Interviewer: The target is a thioesterase from Gammaproteobacteria, with this sequence: MPKVQIELPDNFTFSTELDVLIQHINRANHLANEHLIALLNEARTRYCEALKTAGADIDFRQFINADLAVVYQSEAKYGERLCIQVHAQDFSRYGCDFVYRVTEIQSGRPVAIAKTAMLQFDYENQKLAPVDADFAANFQRL

The starting minibinder is: GLPPPPNFMVVFEAAPGEEDDDNVKVSLYTDGKFQELSADELKQFREENKDSEEVNEIFKALFDDN

A model of the two together, with the target as the first chain:
């Protein structure tokens, strides 16, 4: 079985805030794991949008999420507001990783850390496609 | 464009200090739903979807080396 190894950067260059809503909550009044993932997906989308607004030359529609690794540090509850920080790192031939830090805003309580692989996929040829040499530099715009 | 929601991911879940593979849970995330899989079930899923290039490329990246 693979190990869950998530190395966080010294600094995150993007953050966003999202509410824990009643539809996110399981019967124990805690954020369900699948809904945390939905919040991570929203944060990822906001990060990509911010990069595009800052001038990044990337068509993120051509990227797939290969995996997600999550370490659950505490339960989020209805009415809490989460800060989700996102950073791209570990650049490779086909893309990079996005790493996430999730904290509860009022207390600073750690909620989760996560990592997903962002790999470029050529749908026409049905294969992973190498990113260009300037790919990593696009992420310095934030 | 913006990234689409994932159709399919392999999800690895752990508690702090339990990042070693004995305590890591593996799930498939499809269309917003989890299905936890054993090692044998994951192998079976890969075999059943060997005609999907997207699944093949993902599993190669995750499990075939490197």
């Amino acid at each position: 079985m693979p190990k869950v190894q998530i190395e966080l950067p010294d600094n995150f260059t993007f953050s966003t805030e999202l509410d824990v809503l009643i539809q996110h909550i399981n019967r124990a009044n805690h954020l369900a794991n699948e809904h945390l993932i939905a919040l991570l997906n929203e944060a990822r989308t906001r990060y990509c949008e911010a990069l595009k607004t800052a001038g990044a030359d990337i068509d993120f529609r051509q990227f797939i999420n290969a995996d997600l690794a999550v370490v659950y540090q505490s339960e989020a509850k209805y009415g809490e507001r989460l800060c989700i920080q996102v950073h791209a790192q570990d650049f490779s031939r086909y893309g990079c990783d996005f790493v996430y830090r999730v904290t509860e805003i009022q207390s600073g309580r750690p909620v989760a850390i996560a990592k997903t692989a962002m790999l470029q996929f050529d749908y026409e040829n049905q294969k992973l496609a190498p990113v260009d040499a300037d790919f990593a530099a696009n992420f310095q715009r934030l | 464009g913006l990234p689409p929601p994932p159709n399919f991911m392999v999800v690895f879940e752990a508690a702090p200090g339990e990042e070693d593979d004995d305590n890591v849970k593996v799930s498939l995330y499809t269309d917003g739903k989890f299905q936890e899989l054993s090692a044998d079930e994951l192998k079976q899923f890969r075999e059943e979807n060997k005609d999907s290039e997207e699944v093949n490329e993902i599993f190669k990246a995750l499990f075939d080396d490197n």

Designer: Every structure and outcome here is a computed prediction, with no binding measurement behind it.

Interviewer: What does D21L do, in a loop of the binder?

Designer: The modelled interface holds level. The aspartate only grazes target M1, while leucine lies against target V4, I6 and V71. Binder E19 loses its backbone hydrogen bond to target V4, which may offset the added nonpolar contact. The starting design remains the current lead.

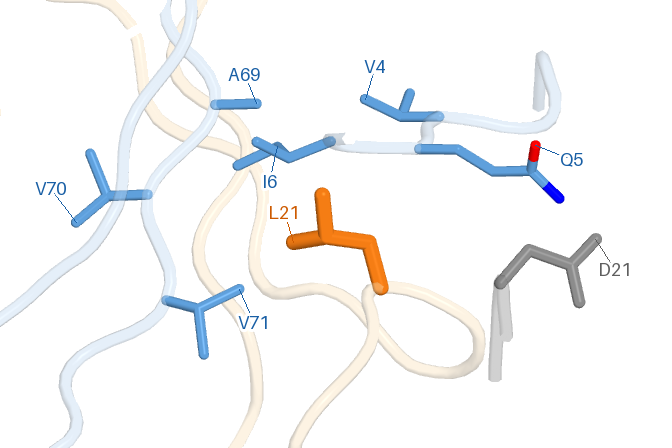
D21L near target V4, I6 and V71, with the old binder overlaid on the new pose, the old side chain gray, the new one orange and target residues blue. The close-ups each come from a single predicted structure, whose polar contacts are dashed; the description keeps to bonds found in a majority of the models.

Interviewer: And E13S, on the binder's first strand?

Designer: There is no clear predicted change. Serine still touches target Y72 but gives up the glutamate's hydrogen bond to it, so that bond seems dispensable in this design. The mutation is not kept.

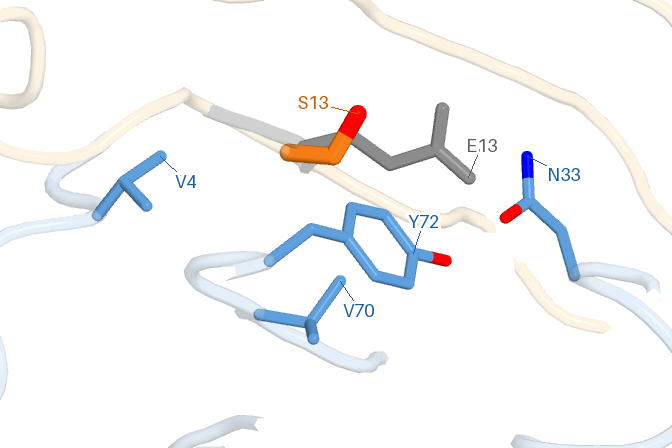
E13S beside target N33, V70 and Y72.

Interviewer: What about M9N, on the same strand?

Designer: That is a large predicted loss. Methionine rests against target N65, D67 and L68, whereas the asparagine mutant cannot be placed reliably on the target. A short, polar side chain probably cannot replace that long, nonpolar surface. Methionine stays.

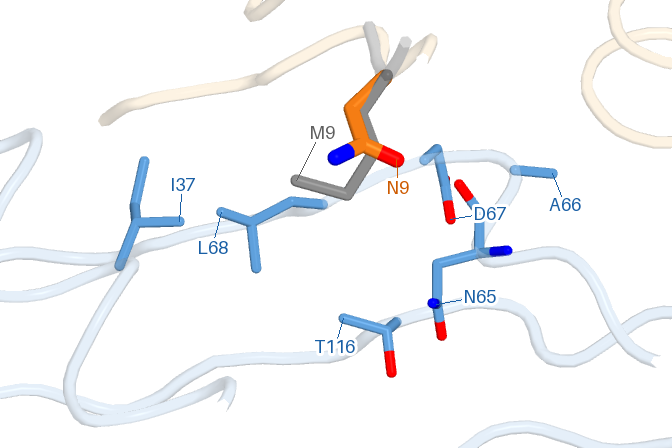
M9N with target N65, A66, D67 and L68.

Interviewer: How does G1E fare, at the binder's N terminus?

Designer: It comes out about even. The backbone hydrogen bond to target F60 survives, and glutamate adds a salt bridge to target K52. It also sits near the negative target D59, so attraction and repulsion may cancel. The current lead is unchanged.

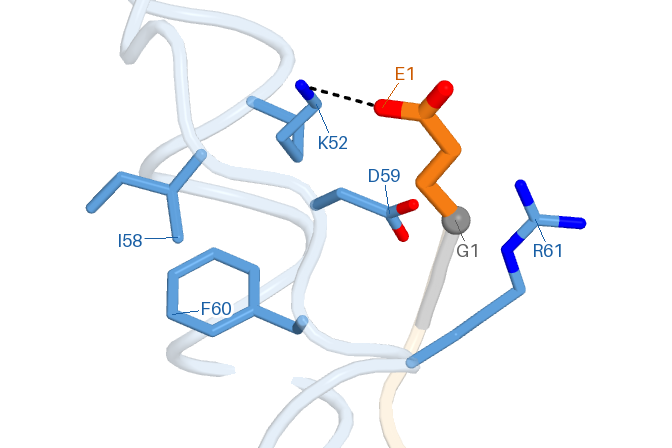
G1E with target K52, D59 and F60.

Interviewer: And P3D, further along that loop?

Designer: The modelled interface deteriorates. Proline nestles against target R44, C48 and F60, but aspartate only brushes R44. The opposite charges apparently do not make up for the ring's lost packing, and the mutation is dropped.

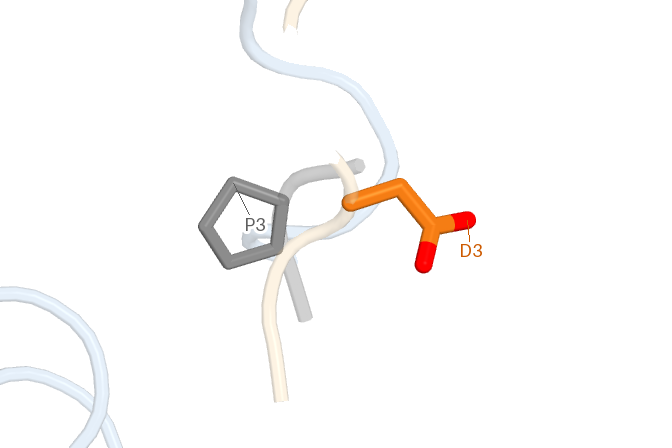
P3D, with the old binder overlaid on the new pose.

Interviewer: What happens with F34Q, on the third strand?

Designer: The prediction hardly moves. Phenylalanine meets target helix residues N33, E34 and I37, while glutamine finds no lasting partner. Other contacts rearrange, so either they compensate or the ring contributes little. The starting design is still the current lead.

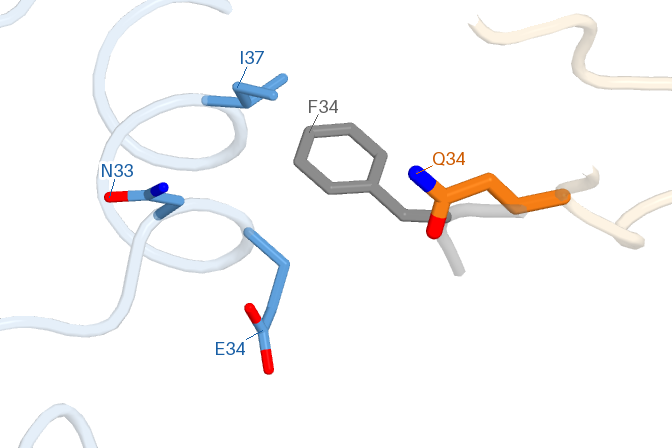
F34Q beside target N33, E34 and I37.

Interviewer: What about L62Y, in the binder's second helix?

Designer: It brings a large predicted gain. Leucine simply touches target D67. Tyrosine hydrogen-bonds to that strand residue, lies against both it and target A69, and makes a backbone hydrogen bond with target K3. The pose shifts too, bringing binder V24 and L42 against target P2. A ring tipped with a hydroxyl plausibly suits this patch, where a small nonpolar residue lies beside a carboxylate. This mutant becomes the current lead.

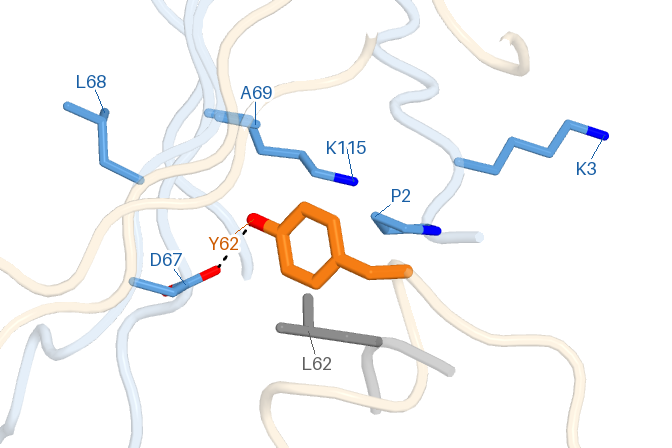
L62Y near target K3, D67 and A69, with the old binder overlaid on the new pose.

Interviewer: On that background, what does V10L do in the first strand?

Designer: The modelled interface is essentially unchanged. Both residues form backbone hydrogen bonds with target A66 and L68. The position seems to work through its main chain, which leucine supplies equally well. Valine is retained.

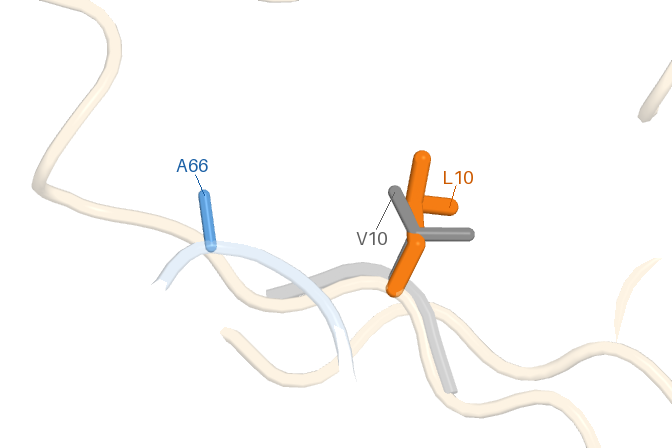
V10L beside target A66.

Interviewer: And F63H, in the loop after the second helix?

Designer: A predicted loss follows. Phenylalanine covers target M1 and P2, and histidine trades those contacts for a backbone hydrogen bond to target K3. The target's nonpolar N-terminal residues likely prefer the larger, greasier ring, which stays.

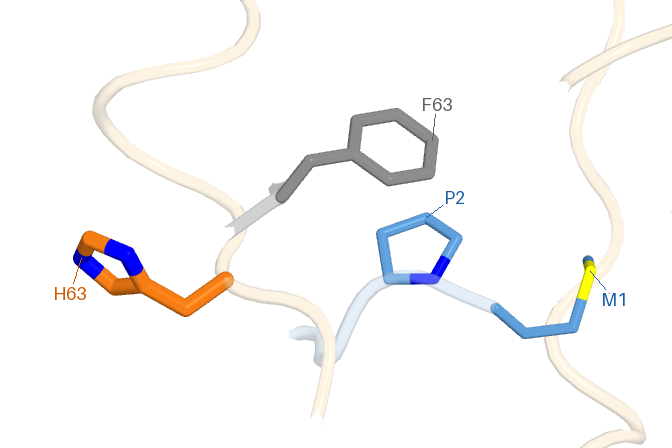
F63H with target M1 and P2.

Interviewer: Back on the first strand, how does E13D fare?

Designer: The modelled interface deteriorates sharply. In the current lead, glutamate hydrogen-bonds to target N33 and leans on target Y72, and aspartate does both as well. It carries the same charge on a chain one carbon shorter, but the contacts do not explain so large a drop. Glutamate stays.

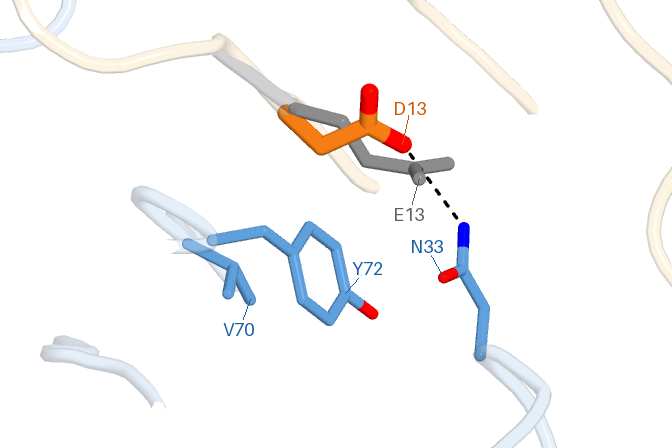
E13D beside target N33, V70 and Y72.

Interviewer: What about its neighbor, A14D?

Designer: This is also a large predicted loss. The backbone hydrogen bonds to target V70 and Y72 persist, but aspartate now presses against target V4, and binder E19 loses its backbone bond to that valine. Putting a charge in such nonpolar surroundings is probably costly. Alanine is kept.

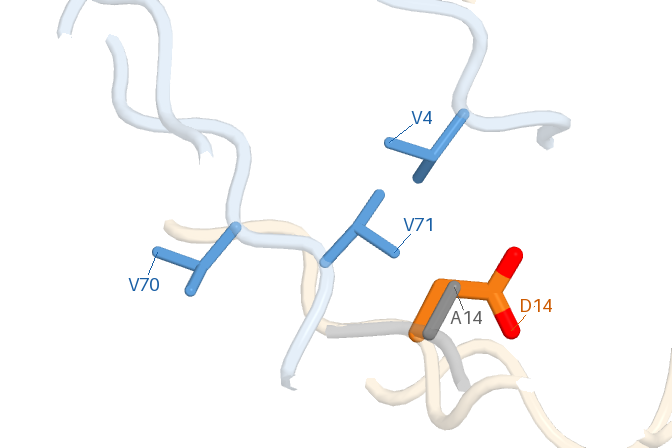
A14D among target V4, V70 and V71.

Interviewer: And an aromatic residue at binder position 13, E13Y?

Designer: The modelled interface gets worse, so the mutant is set aside. Tyrosine keeps contact with target Y72 but loses the hydrogen bond to target N33. That bond cannot be the whole story, since aspartate retains it and fares worse still. Serine was tolerated, though before L62Y, so fit here may depend on both side-chain shape and pose.

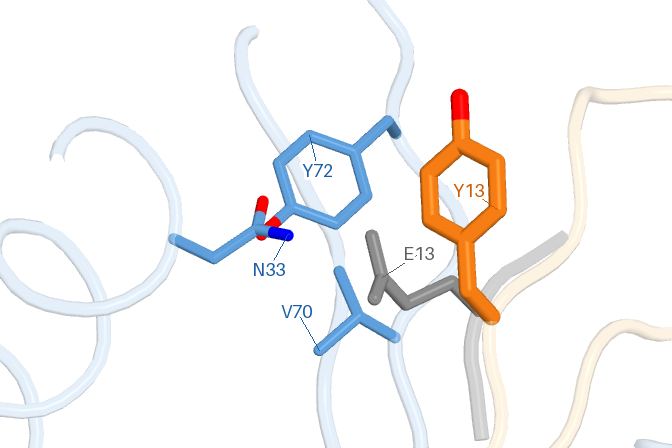
E13Y with target N33, V70 and Y72.

Interviewer: What does D20L do, in the loop after that strand?

Designer: It gives a predicted loss. Aspartate lies against target K3, whereas leucine only skims target V4, and binder E19 loses both its packing and its backbone bond with V4. An acidic residue near the lysine may help hold this loop in place. The current lead stands.

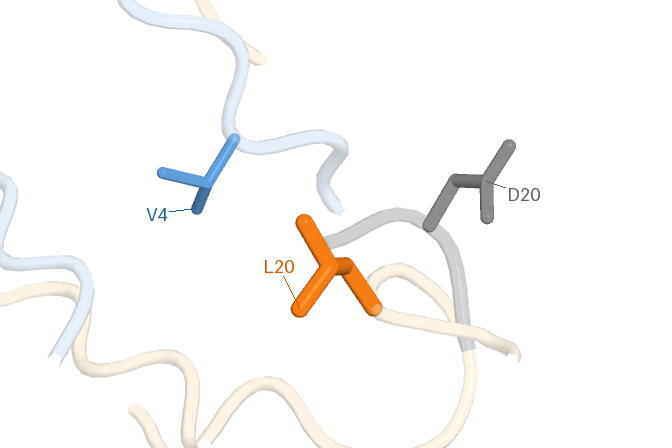
D20L near target V4, with the old binder overlaid on the new pose.

Interviewer: How about F12I, in the middle of the first strand?

Designer: Here the modelled interface deteriorates. Isoleucine preserves the backbone bonds to target L68 and V70 and the contact with target P2, and it also touches target A69. However, binder E13 loses its bond to target N33, and binder P16 leaves target V71. The smaller, branched residue may seat the strand differently, so phenylalanine stays.

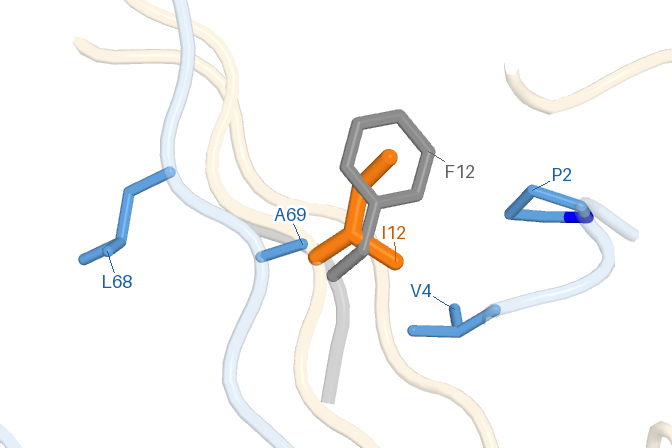
F12I with target P2, L68 and A69.

Interviewer: And L2Y, in the binder's opening loop?

Designer: Neither gain nor loss is predicted. Leucine touches target F60 and F63, while tyrosine meets target T45 and E49 instead. That looks like an even exchange of surfaces, and it is not carried forward.

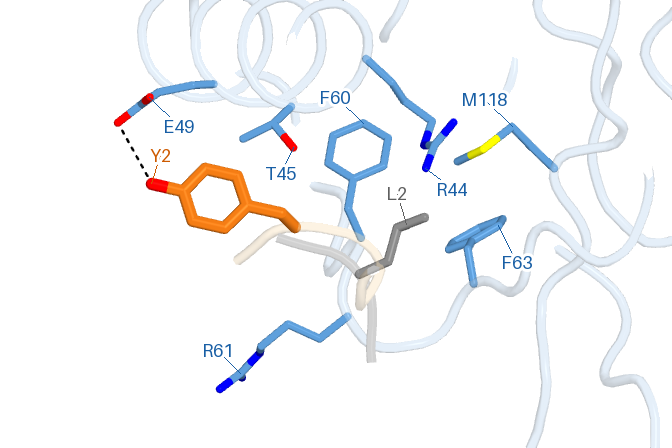
L2Y among target T45, E49, F60 and F63.

Interviewer: What happens with E54V, in the second helix?

Designer: The modelled interface improves. Glutamate contacts only target L128, while valine fits against target I64, F121 and L128. Those side chains form a hydrophobic patch, which probably welcomes a compact nonpolar residue more than a carboxylate. The mutant, now L62Y+E54V, becomes the current lead.

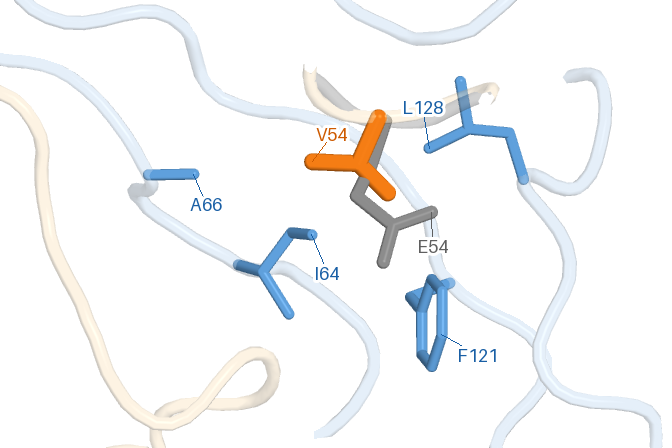
E54V with target I64, F121 and L128.

Interviewer: What does F34L do, on the third strand?

Designer: The prediction stays about level. Leucine keeps the phenylalanine's contacts with target E34 and I37 and adds target N33. Together with the glutamine result, this suggests a permissive position. The mutation is not adopted.

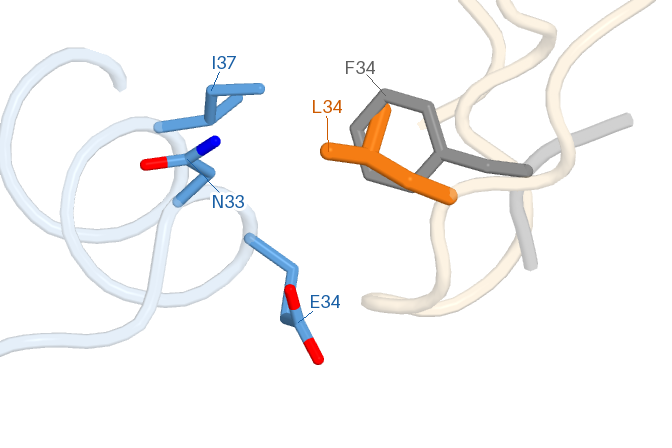
F34L beside target N33, E34 and I37.

Interviewer: And V11F, on the first strand?

Designer: It makes no appreciable difference to the prediction. Valine touches target L68, and phenylalanine extends to target N33 and V70 as well. The contacts do not reveal why that wider reach earns nothing, and valine stays.

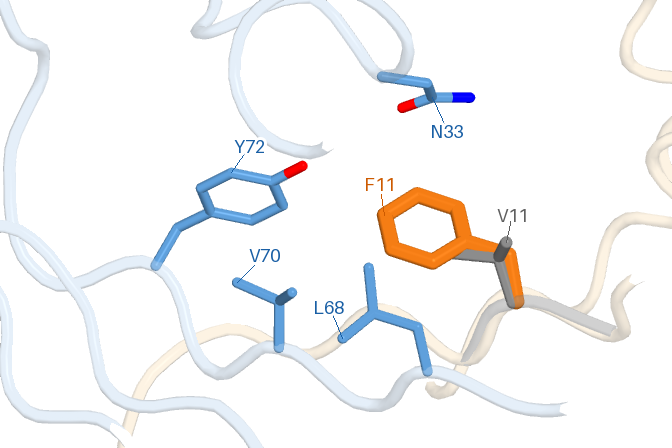
V11F with target N33, L68 and V70.

Interviewer: Which design is best overall?

Designer: It is L62Y+E54V, a large predicted gain over the start, with a confidently modelled interface. Its sequence is: GLPPPPNFMVVFEAAPGEEDDDNVKVSLYTDGKFQELSADELKQFREENKDSEVVNEIFKAYFDDN

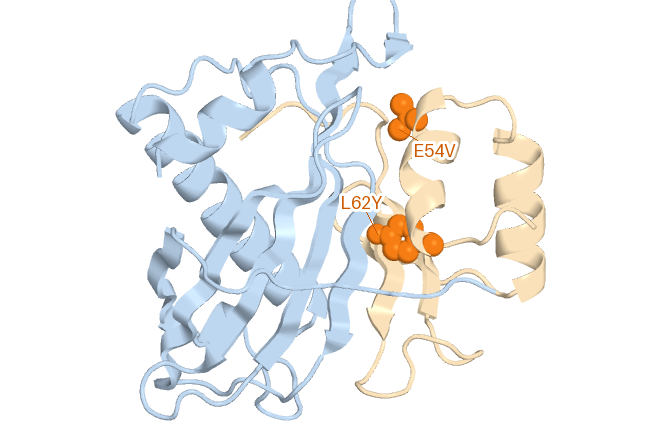
The whole final complex, with the target pale blue, the binder pale orange and the side chains changed by L62Y+E54V as orange spheres.

Interviewer: So what does this target want from a binder?

Designer: The predictions favor a strand that pairs with the target's own, through backbone hydrogen bonds from binder V10, F12 and A14 to target A66, L68, V70 and Y72. Along that binder strand, they favor a long nonpolar methionine at 9, an aromatic ring at 12, glutamate over aspartate or tyrosine at 13, and a small uncharged residue at 14.

From the binder's second helix, they favor tyrosine at 62, reaching target D67 and A69, and a compact hydrophobic residue at 54, against target I64, F121 and L128. In the binder's loops, they favor phenylalanine at 63 over target M1 and P2, aspartate at 20, and proline at 3, though that last comparison comes from the starting pose.

The changes most to be avoided all lie on the pairing strand: asparagine at 9, and aspartate at 13 or 14. Binder positions 1, 2, 10, 11, 21 and 34 tolerate the substitutions tried, but extra contacts there bring no clear predicted benefit. Both predicted gains come where the new side chain appears to match the chemistry of the target patch it meets.